The target, acylphosphatase: MSDRIRAHVYVSGRVQGVYYRANTRDTARERDIDGWVRNLDDGRVEAVFEGPREAVESMVGWCHTGSPKARVESVDAAYDDPEGVDGFEIRR

The starting binder, a nanobody: QLQLVESGGGLVQAGGSMRLSCAASGSISNDVMGWHRQAPGKQRELVAAIFKKYPNYDDSVKGRFTISRDNTKNTVYLQMNSLKVEDTAVYYCARASVSRSSQVYWGQGTQVTVSS

Folding the sequences together gives this model.
Amino acid sequence: MSDRIRAHVYVSGRVQGVYYRANTRDTARERDIDGWVRNLDDGRVEAVFEGPREAVESMVGWCHTGSPKARVESVDAAYDDPEGVDGFEIRR
Amino acid sequence: QLQLVESGGGLVQAGGSMRLSCAASGSISNDVMGWHRQAPGKQRELVAAIFKKYPNYDDSVKGRFTISRDNTKNTVYLQMNSLKVEDTAVYYCARASVSRSSQVYWGQGTQVTVSS
């Protein structure tokens, strides 16, 4: 089996209204990562990354820096088996 | 207790070069390491970060700054070339684990001053 994994991530801090989702999408696509990213009503950002382990881990790491104007306070990550998401999109 | 010890800051003329170092307690092999900077009256901003082979840079420093790491010394470096007065700031080392939920941990900062 290839070394594919899924990371499910919640990002806290000043992460909405700072182009966080667009930067997440662009970075994920550059790294050939499938998944999605969305804003939550409570002010957090939620994301899913699926792909090769190292690339997925790189996206979890990237979430700590985020977009240029973001101020990330914490990243909650859980790793699971892939669910087969195809492509990377911003979701509602 | 996590510790990040920055060194290498100081005064440099515009056009010059400087190398910052950040020594971390414990292994950094599964961490994202980075440099951020804060100029007076401005928000702290990303300069560069790296996880394994995946660096990312702020557009204002691309081509001039290089982030690198030495896992055997648990140290991350920022090589700064072609320095400009606007690079003047306090530079902070940052660390976060990718293998578990974590917060970003910050060093004490080191001042970089670029004079014309």

Residues are numbered sequentially along each chain, not by an antibody scheme. Every structure and outcome here was computed, and none was measured.

The target's site had a helical face, comprising R31 and residues from E54 to T65, beside strand residues from R71 to Y79. At the start, the binder's CDR1 and CDR2 loops lay on the helical face, while CDR3 reached from there to the strand. Each variant was made from the best design so far, called the parent, and compared with it. Edited positions always belong to the binder.

## Variant 1

The predicted effect of S102T on binding was a reduction. In CDR3, serine had hydrogen-bonded to target H64 and paired its backbone with target V75. Threonine kept only the backbone pairing, perhaps because its extra methyl group turned the hydroxyl away from the histidine.

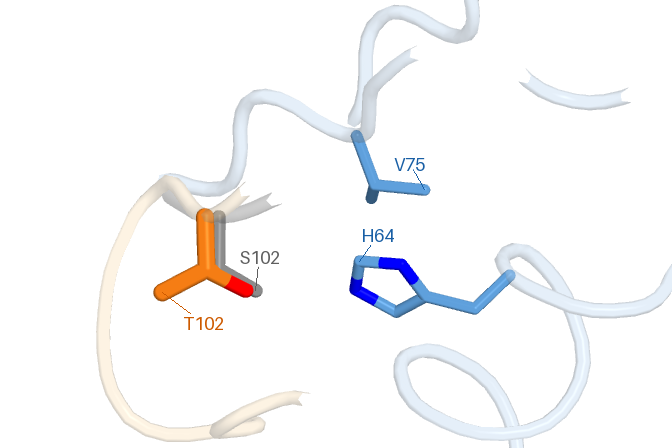
S102T beside target H64 and V75, with the old side chain gray, the new one orange and target residues blue. Here and below, any dashes link polar atoms that lie close in one sampled model; the description keeps to bonds found in a majority of the models.

## Variant 2

Under S101T and Q103R, both in CDR3, the modelled interface became stronger. T101 still packed against and hydrogen-bonded to target D76, but lost serine's bond to the backbone of target A77. R103, like the glutamine, only grazed target H64, E73 and S74. These contacts did not explain the gain. Both edits were carried forward.

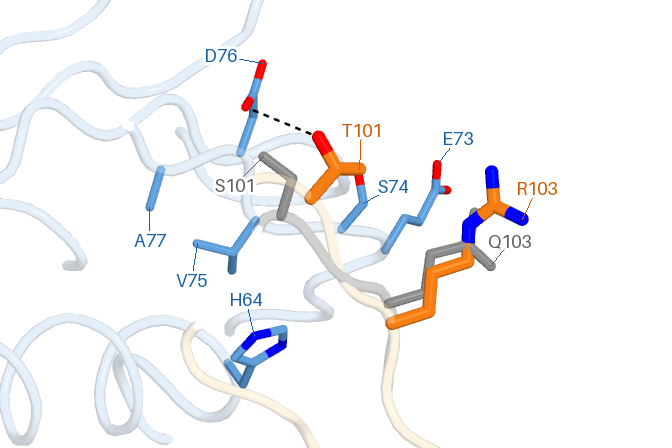
S101T and Q103R with target H64 and E73 through A77.

## Variant 3

In this binder, A96S with R100M sharply reduced predicted binding. In the parent's CDR3, A96 had rested against target H64, while R100 had hardly reached the target strand. The variant could not be placed reliably on the target, so neither edit could be blamed alone.

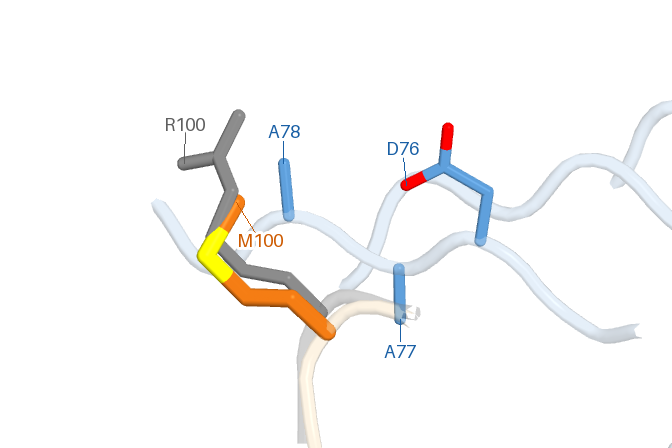
R100M with target D76, A77 and A78.

## Variant 4

Together, V32I, S97G, R100S and R103F greatly weakened predicted affinity. V32 in CDR1 had sat against target G61, whereas the edited CDR3 residues had made only glancing contact. No dependable binding geometry emerged, leaving the cause unresolved.

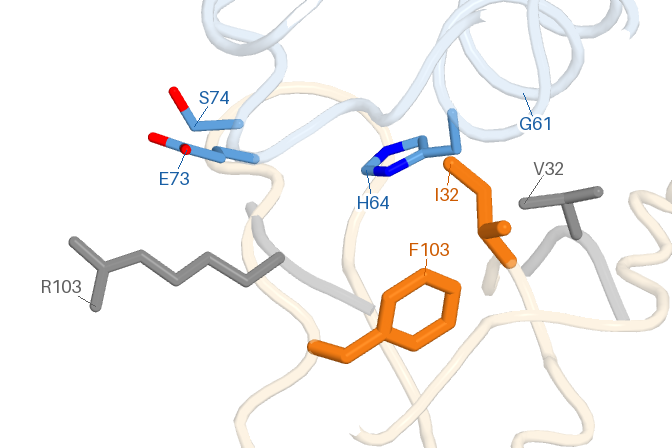
V32I and R103F with target G61, H64, E73 and S74.

## Variant 5

With R100G in place, the target was predicted to be engaged better than by the parent. Arginine had merely brushed target V75 and A77, but glycine formed a backbone-to-backbone hydrogen bond with A77. Elsewhere in CDR3, S97 gained a backbone hydrogen bond to target H64, and R103 settled against target E73.

Glycine can adopt backbone angles that are costly for other residues, which probably let the loop fit the strand more closely. The edit was carried forward.

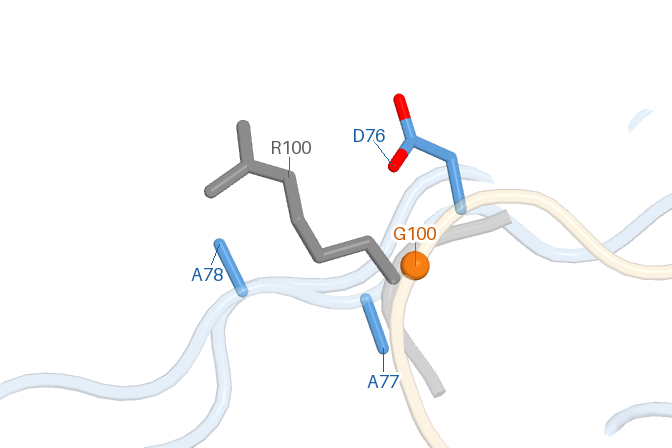
R100G with target D76, A77 and A78.

## Variant 6

Once F51L and S99R were introduced, the nanobody became a much weaker binder in the prediction. In CDR2, phenylalanine had covered target E57 and S58, while leucine reached only E57. In CDR3, R99 replaced a marginal serine and formed a salt bridge with target E57, but also approached the like charge of target R53. Binder V98 and R103 lost their packing against target E57 and E73, respectively. Repulsion and poorer packing may have outweighed the new bridge.

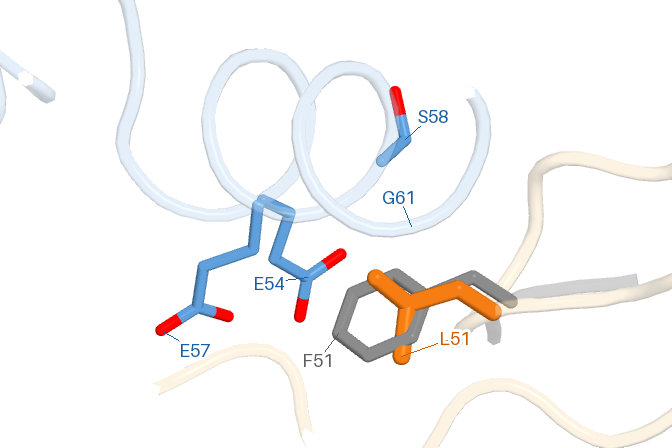
F51L with target E54, E57, S58 and G61.

## Variant 7

The combined effect of V32R, F51Y, N56D and V104T on predicted binding was an improvement. R32 kept valine's contact with target G61 and added hydrogen bonds to that residue's backbone and to target T65. Y51 preserved the ring's packing against target E57 and S58 while adding a hydrogen bond to E57.

In CDR2, D56 turned a faint contact with target R31 into a salt bridge, and the unedited binder K52 gained one with target E54. In CDR3, T104 largely gave up valine's contact with target H64. Better polar matching to the helical face plausibly drove the gain, though no edit was isolated. All four were carried forward.

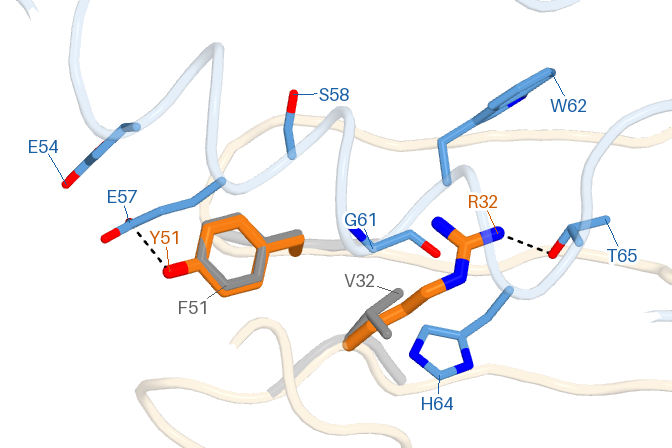
F51Y and V32R with target residues including E57, S58, G61 and T65.

## Variant 8

Under R32V and S102G, the computed interface became weaker. Valine still touched target G61 but could not supply arginine's hydrogen bonds, and binder K52 lost its salt bridge to target E54. G102 retained the backbone pairing with target V75. Either the lost polar contacts or a more flexible CDR3 could have been responsible.

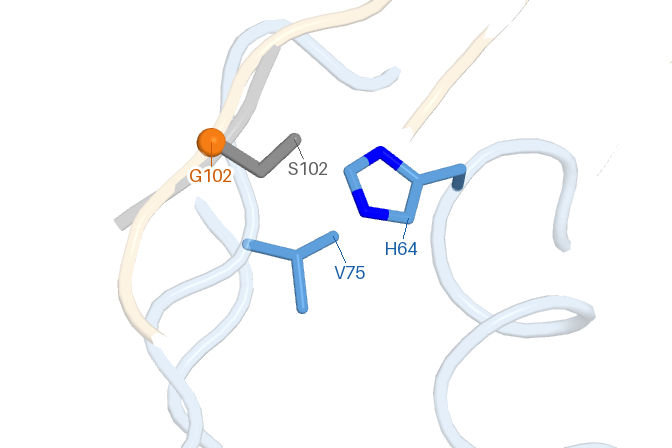
S102G with target H64 and V75.

## Variant 9

In this binder, R32V, Y51W, A96L and G100P severely reduced predicted binding, and no trustworthy complex emerged. The edits removed side chains that had hydrogen-bonded to the target helix and added bulk beside target H64. Proline also restricted the backbone where glycine had paired with target A77. Any of these might have contributed.

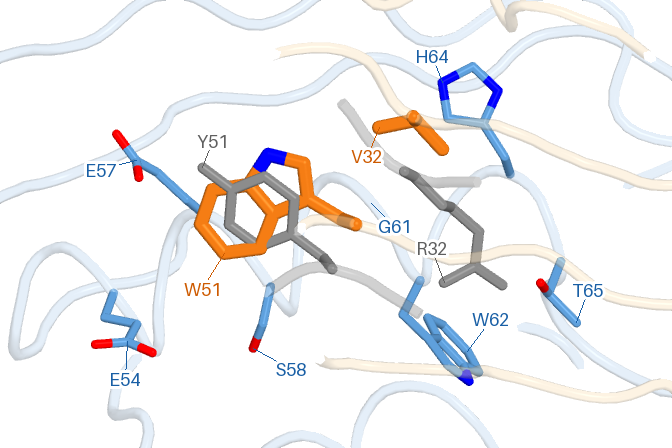
Y51W and R32V with target residues including E57, S58, G61 and T65.

## Variant 10

The pair V98Y and S102T greatly weakened expected affinity. At CDR3 position 98, tyrosine still lay against target E57 and V60, but the backbone hydrogen bond went to target G61 instead of Y79. T102 lost the pairing with target V75 and made no lasting contact. The larger ring may have displaced the loop from the strand, although S102T had already been unfavorable alone.

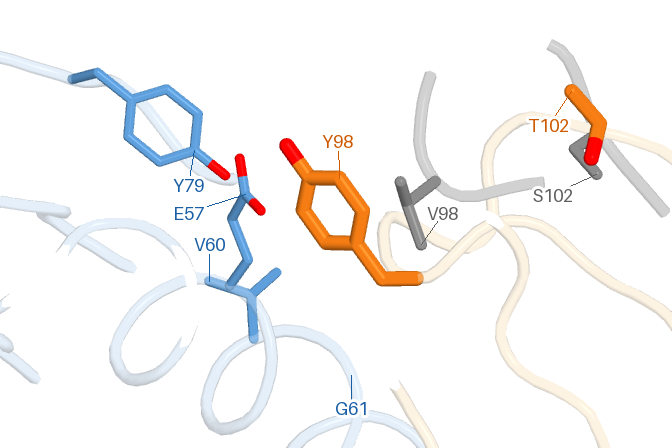
V98Y and S102T with target E57, V60, G61 and Y79, the parent overlaid on the new pose.

## Variant 11

With K52Y, Y54L, D56Y and A96N in place, modelled engagement was far worse than the parent's. Binder K52 had formed salt bridges with target E54 and E57, and D56 with target R31, while binder Y54 had spread across target R31, E54, A55 and S58. Stripping those charges and that ring from CDR2 was plausibly costly, but the variant's placement was too uncertain to tell.

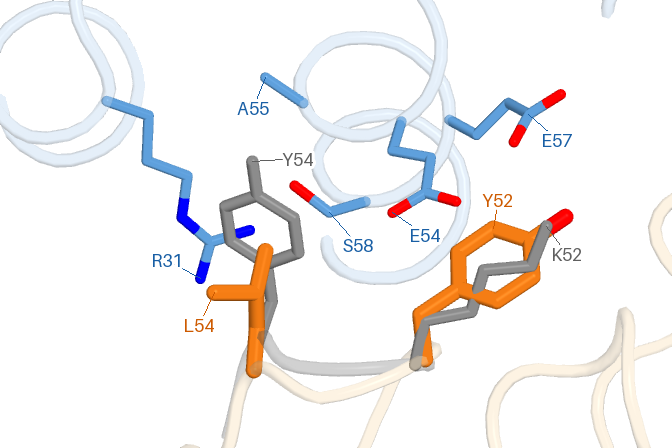
Y54L and K52Y laid onto the parent's pose, with target R31, E54, A55, E57 and S58.

## Variant 12

Once D56K and S97L were introduced, the nanobody was predicted to bind much more weakly. Lysine put a positive charge where aspartate had paired with target R31, and leucine added bulk where serine's backbone had bonded to target H64. Repulsion and crowding remained inferences, since no reliable structure was obtained.

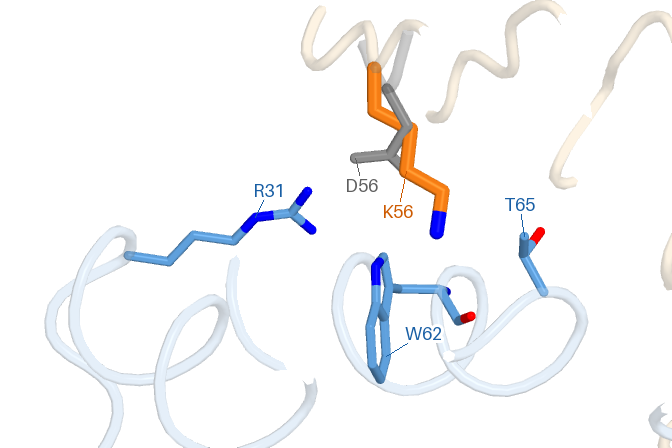
D56K laid onto the parent's pose, with target R31, W62 and T65.

## Variant 13

The computed effect of Y51H, Y54K, P55W and V98Y on binding was a large reduction. Binder Y51, Y54 and V98 had supplied much of the packing against the helical face, whereas P55 in CDR2 had only skimmed target R31. The variant found no convincing position, and the individual effects could not be separated.

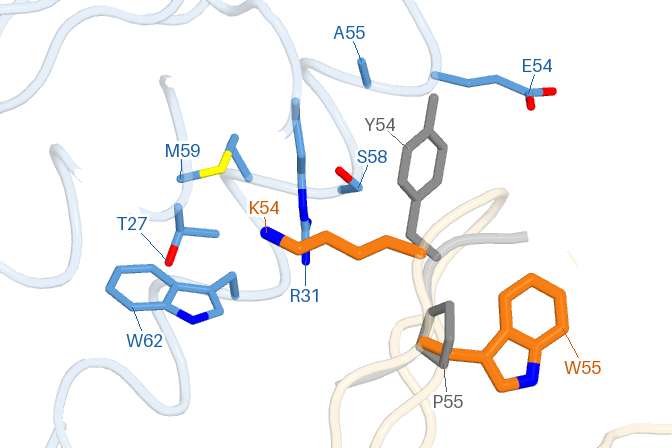
P55W and Y54K laid onto the parent's pose, with target residues including R31, E54, S58 and W62.

## Variant 14

Under S29I, R32N, P55I and D56E, the predicted interface became neither clearly stronger nor weaker, and the parent was retained. Position 29 in CDR1 had no stable target contact before or after, and I55 had none either. N32 touched target G61 without arginine's hydrogen bonds, and E56 lost the salt bridge to target R31. Binder framework residue R44 gained a backbone hydrogen bond to target R71, but the contacts did not fully explain the tolerance.

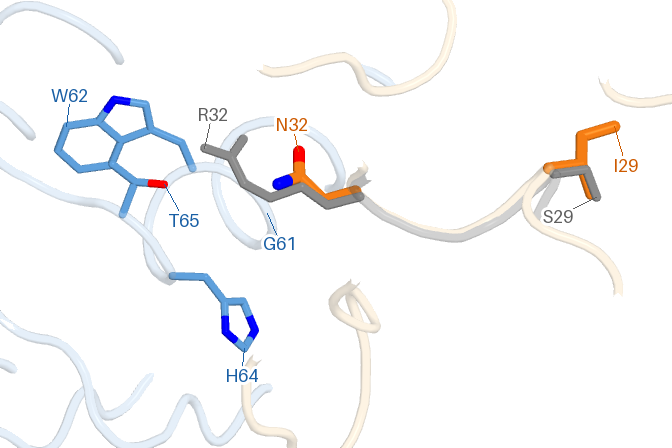
R32N and S29I with target G61, W62, H64 and T65.

## Variant 15

In this binder, R32Y with Y51N strongly reduced modelled binding. Y32 lost the bond to the backbone of target G61, but lay across target G61, W62 and H64 and still bonded to T65. N51 contacted target S58 and bonded to its backbone, abandoning target E57. Binder K52 also lost its bridge to target E54. Asparagine may have been too small to replace the ring.

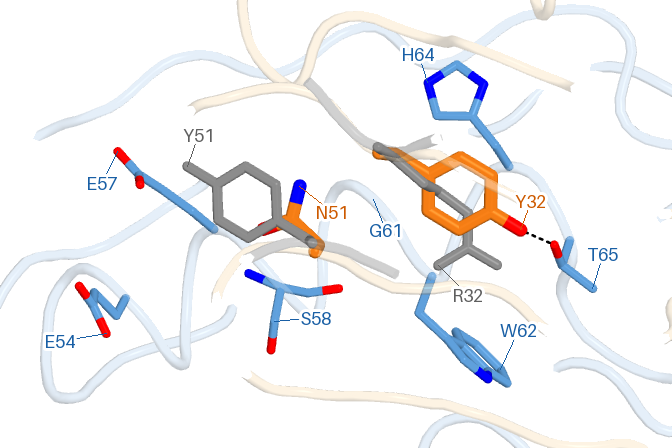
R32Y and Y51N with target residues including E57, S58, G61, W62 and T65.

## Variant 16

On its own, S102V weakened predicted affinity. Valine kept the backbone pairing with target V75 and even added packing against target H64, so the contacts offered no direct explanation. Threonine had also fared worse here, suggesting that a side chain branched close to the backbone suited this position poorly.

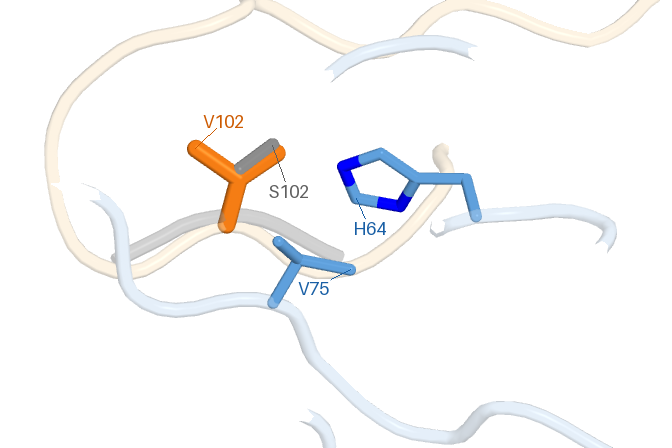
S102V with target H64 and V75.

## Variant 17

With G100M and S102V in place, predicted engagement was far worse than the parent's. The backbone pairings with target A77 and V75 both disappeared. Binder K52 also lost its salt bridges, and binder V98 its contact with target V60. Because S102V alone had preserved the V75 pairing, replacing the glycine probably added to the disruption.

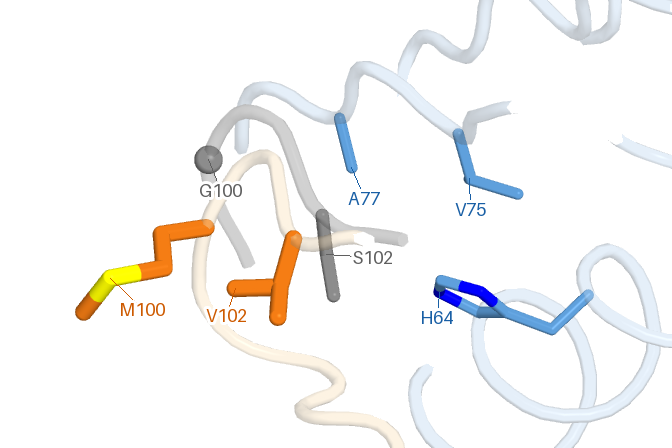
S102V and G100M with target H64, V75 and A77.

## Variant 18

Once R103H was introduced, the nanobody was expected to bind about as tightly as before. Arginine had only grazed target H64 and E73, whereas histidine bonded to the backbone of E73 and rested against target S74. Binder S102 also gained a hydrogen bond to the backbone of target V75. The added contacts brought no clear advantage, and the parent stayed.

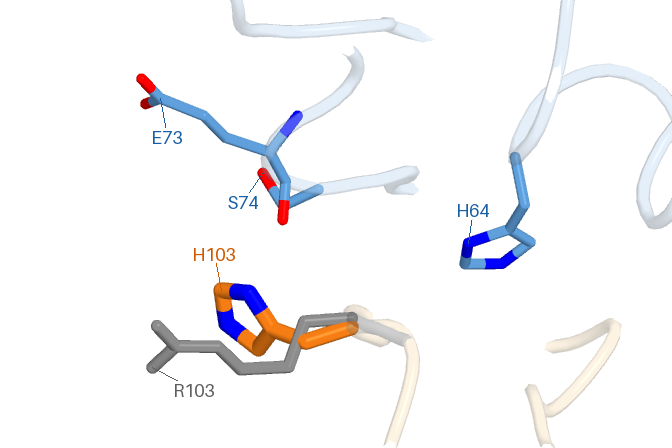
R103H with target H64, E73 and S74.

## Variant 19

The predicted effect of R32Y and A96S on binding was roughly neutral, and neither was kept. Y32 again traded the bond to target G61 for broader packing, while still bonding to target T65. S96 sat against target H64 as alanine had, and binder K52 lost its bridge to target E57. Tolerance of tyrosine here pointed toward Y51N as the likelier cause of the loss in variant 15.

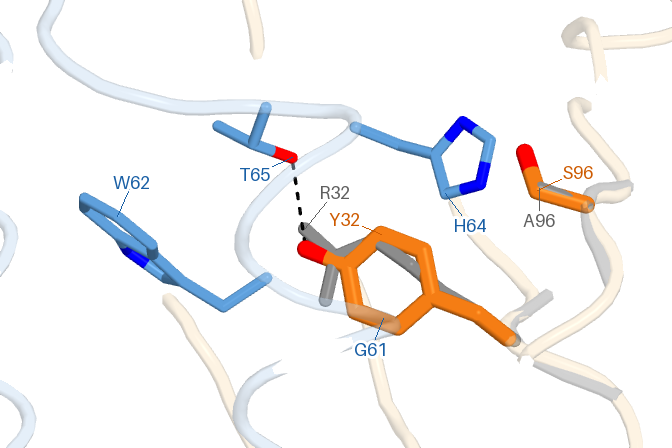
R32Y and A96S with target G61, W62, H64 and T65.

## What the target wants from a binder

The best design was variant 7, predicted to bind far better than the start. It carried V32R, F51Y, N56D, R100G, S101T, Q103R and V104T.

Its sequence: QLQLVESGGGLVQAGGSMRLSCAASGSISNDRMGWHRQAPGKQRELVAAIYKKYPDYDDSVKGRFTISRDNTKNTVYLQMNSLKVEDTAVYYCARASVSGTSRTYWGQGTQVTVSS

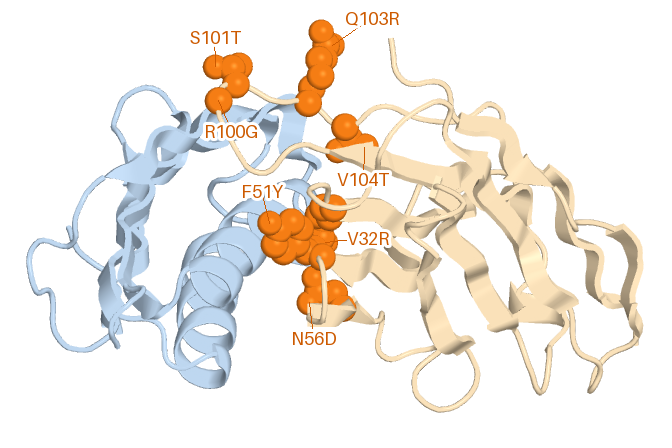
The final complex, with the target pale blue, the binder pale orange and side chains that differ from the start as orange spheres.

Along the strand, the predictions favored a CDR3 with compact side chains and a backbone able to hydrogen-bond: V98 to target Y79, G100 to target A77 and S102 to target V75. Glycine at 100 was the only improvement isolated by a single edit. Position 96 accepted alanine or, alongside R32Y, serine against target H64, and position 103 accepted arginine or histidine.

On the helical face, they favored aromatic rings at binder positions 51 and 54, with lysine at 52 facing the acidic target E54 and E57. Position 32 did best with side chains capable of hydrogen bonding, near target G61 and T65. Aspartate at 56 complemented target R31, though one variant lost that bridge without clear cost. These preferences rested on grouped edits and were therefore less certain.

The predictions disfavored threonine or valine at 102 and, within combinations, loss of the ring at 51, a large ring at 98, replacement of G100, and positive charge near target R31 or R53.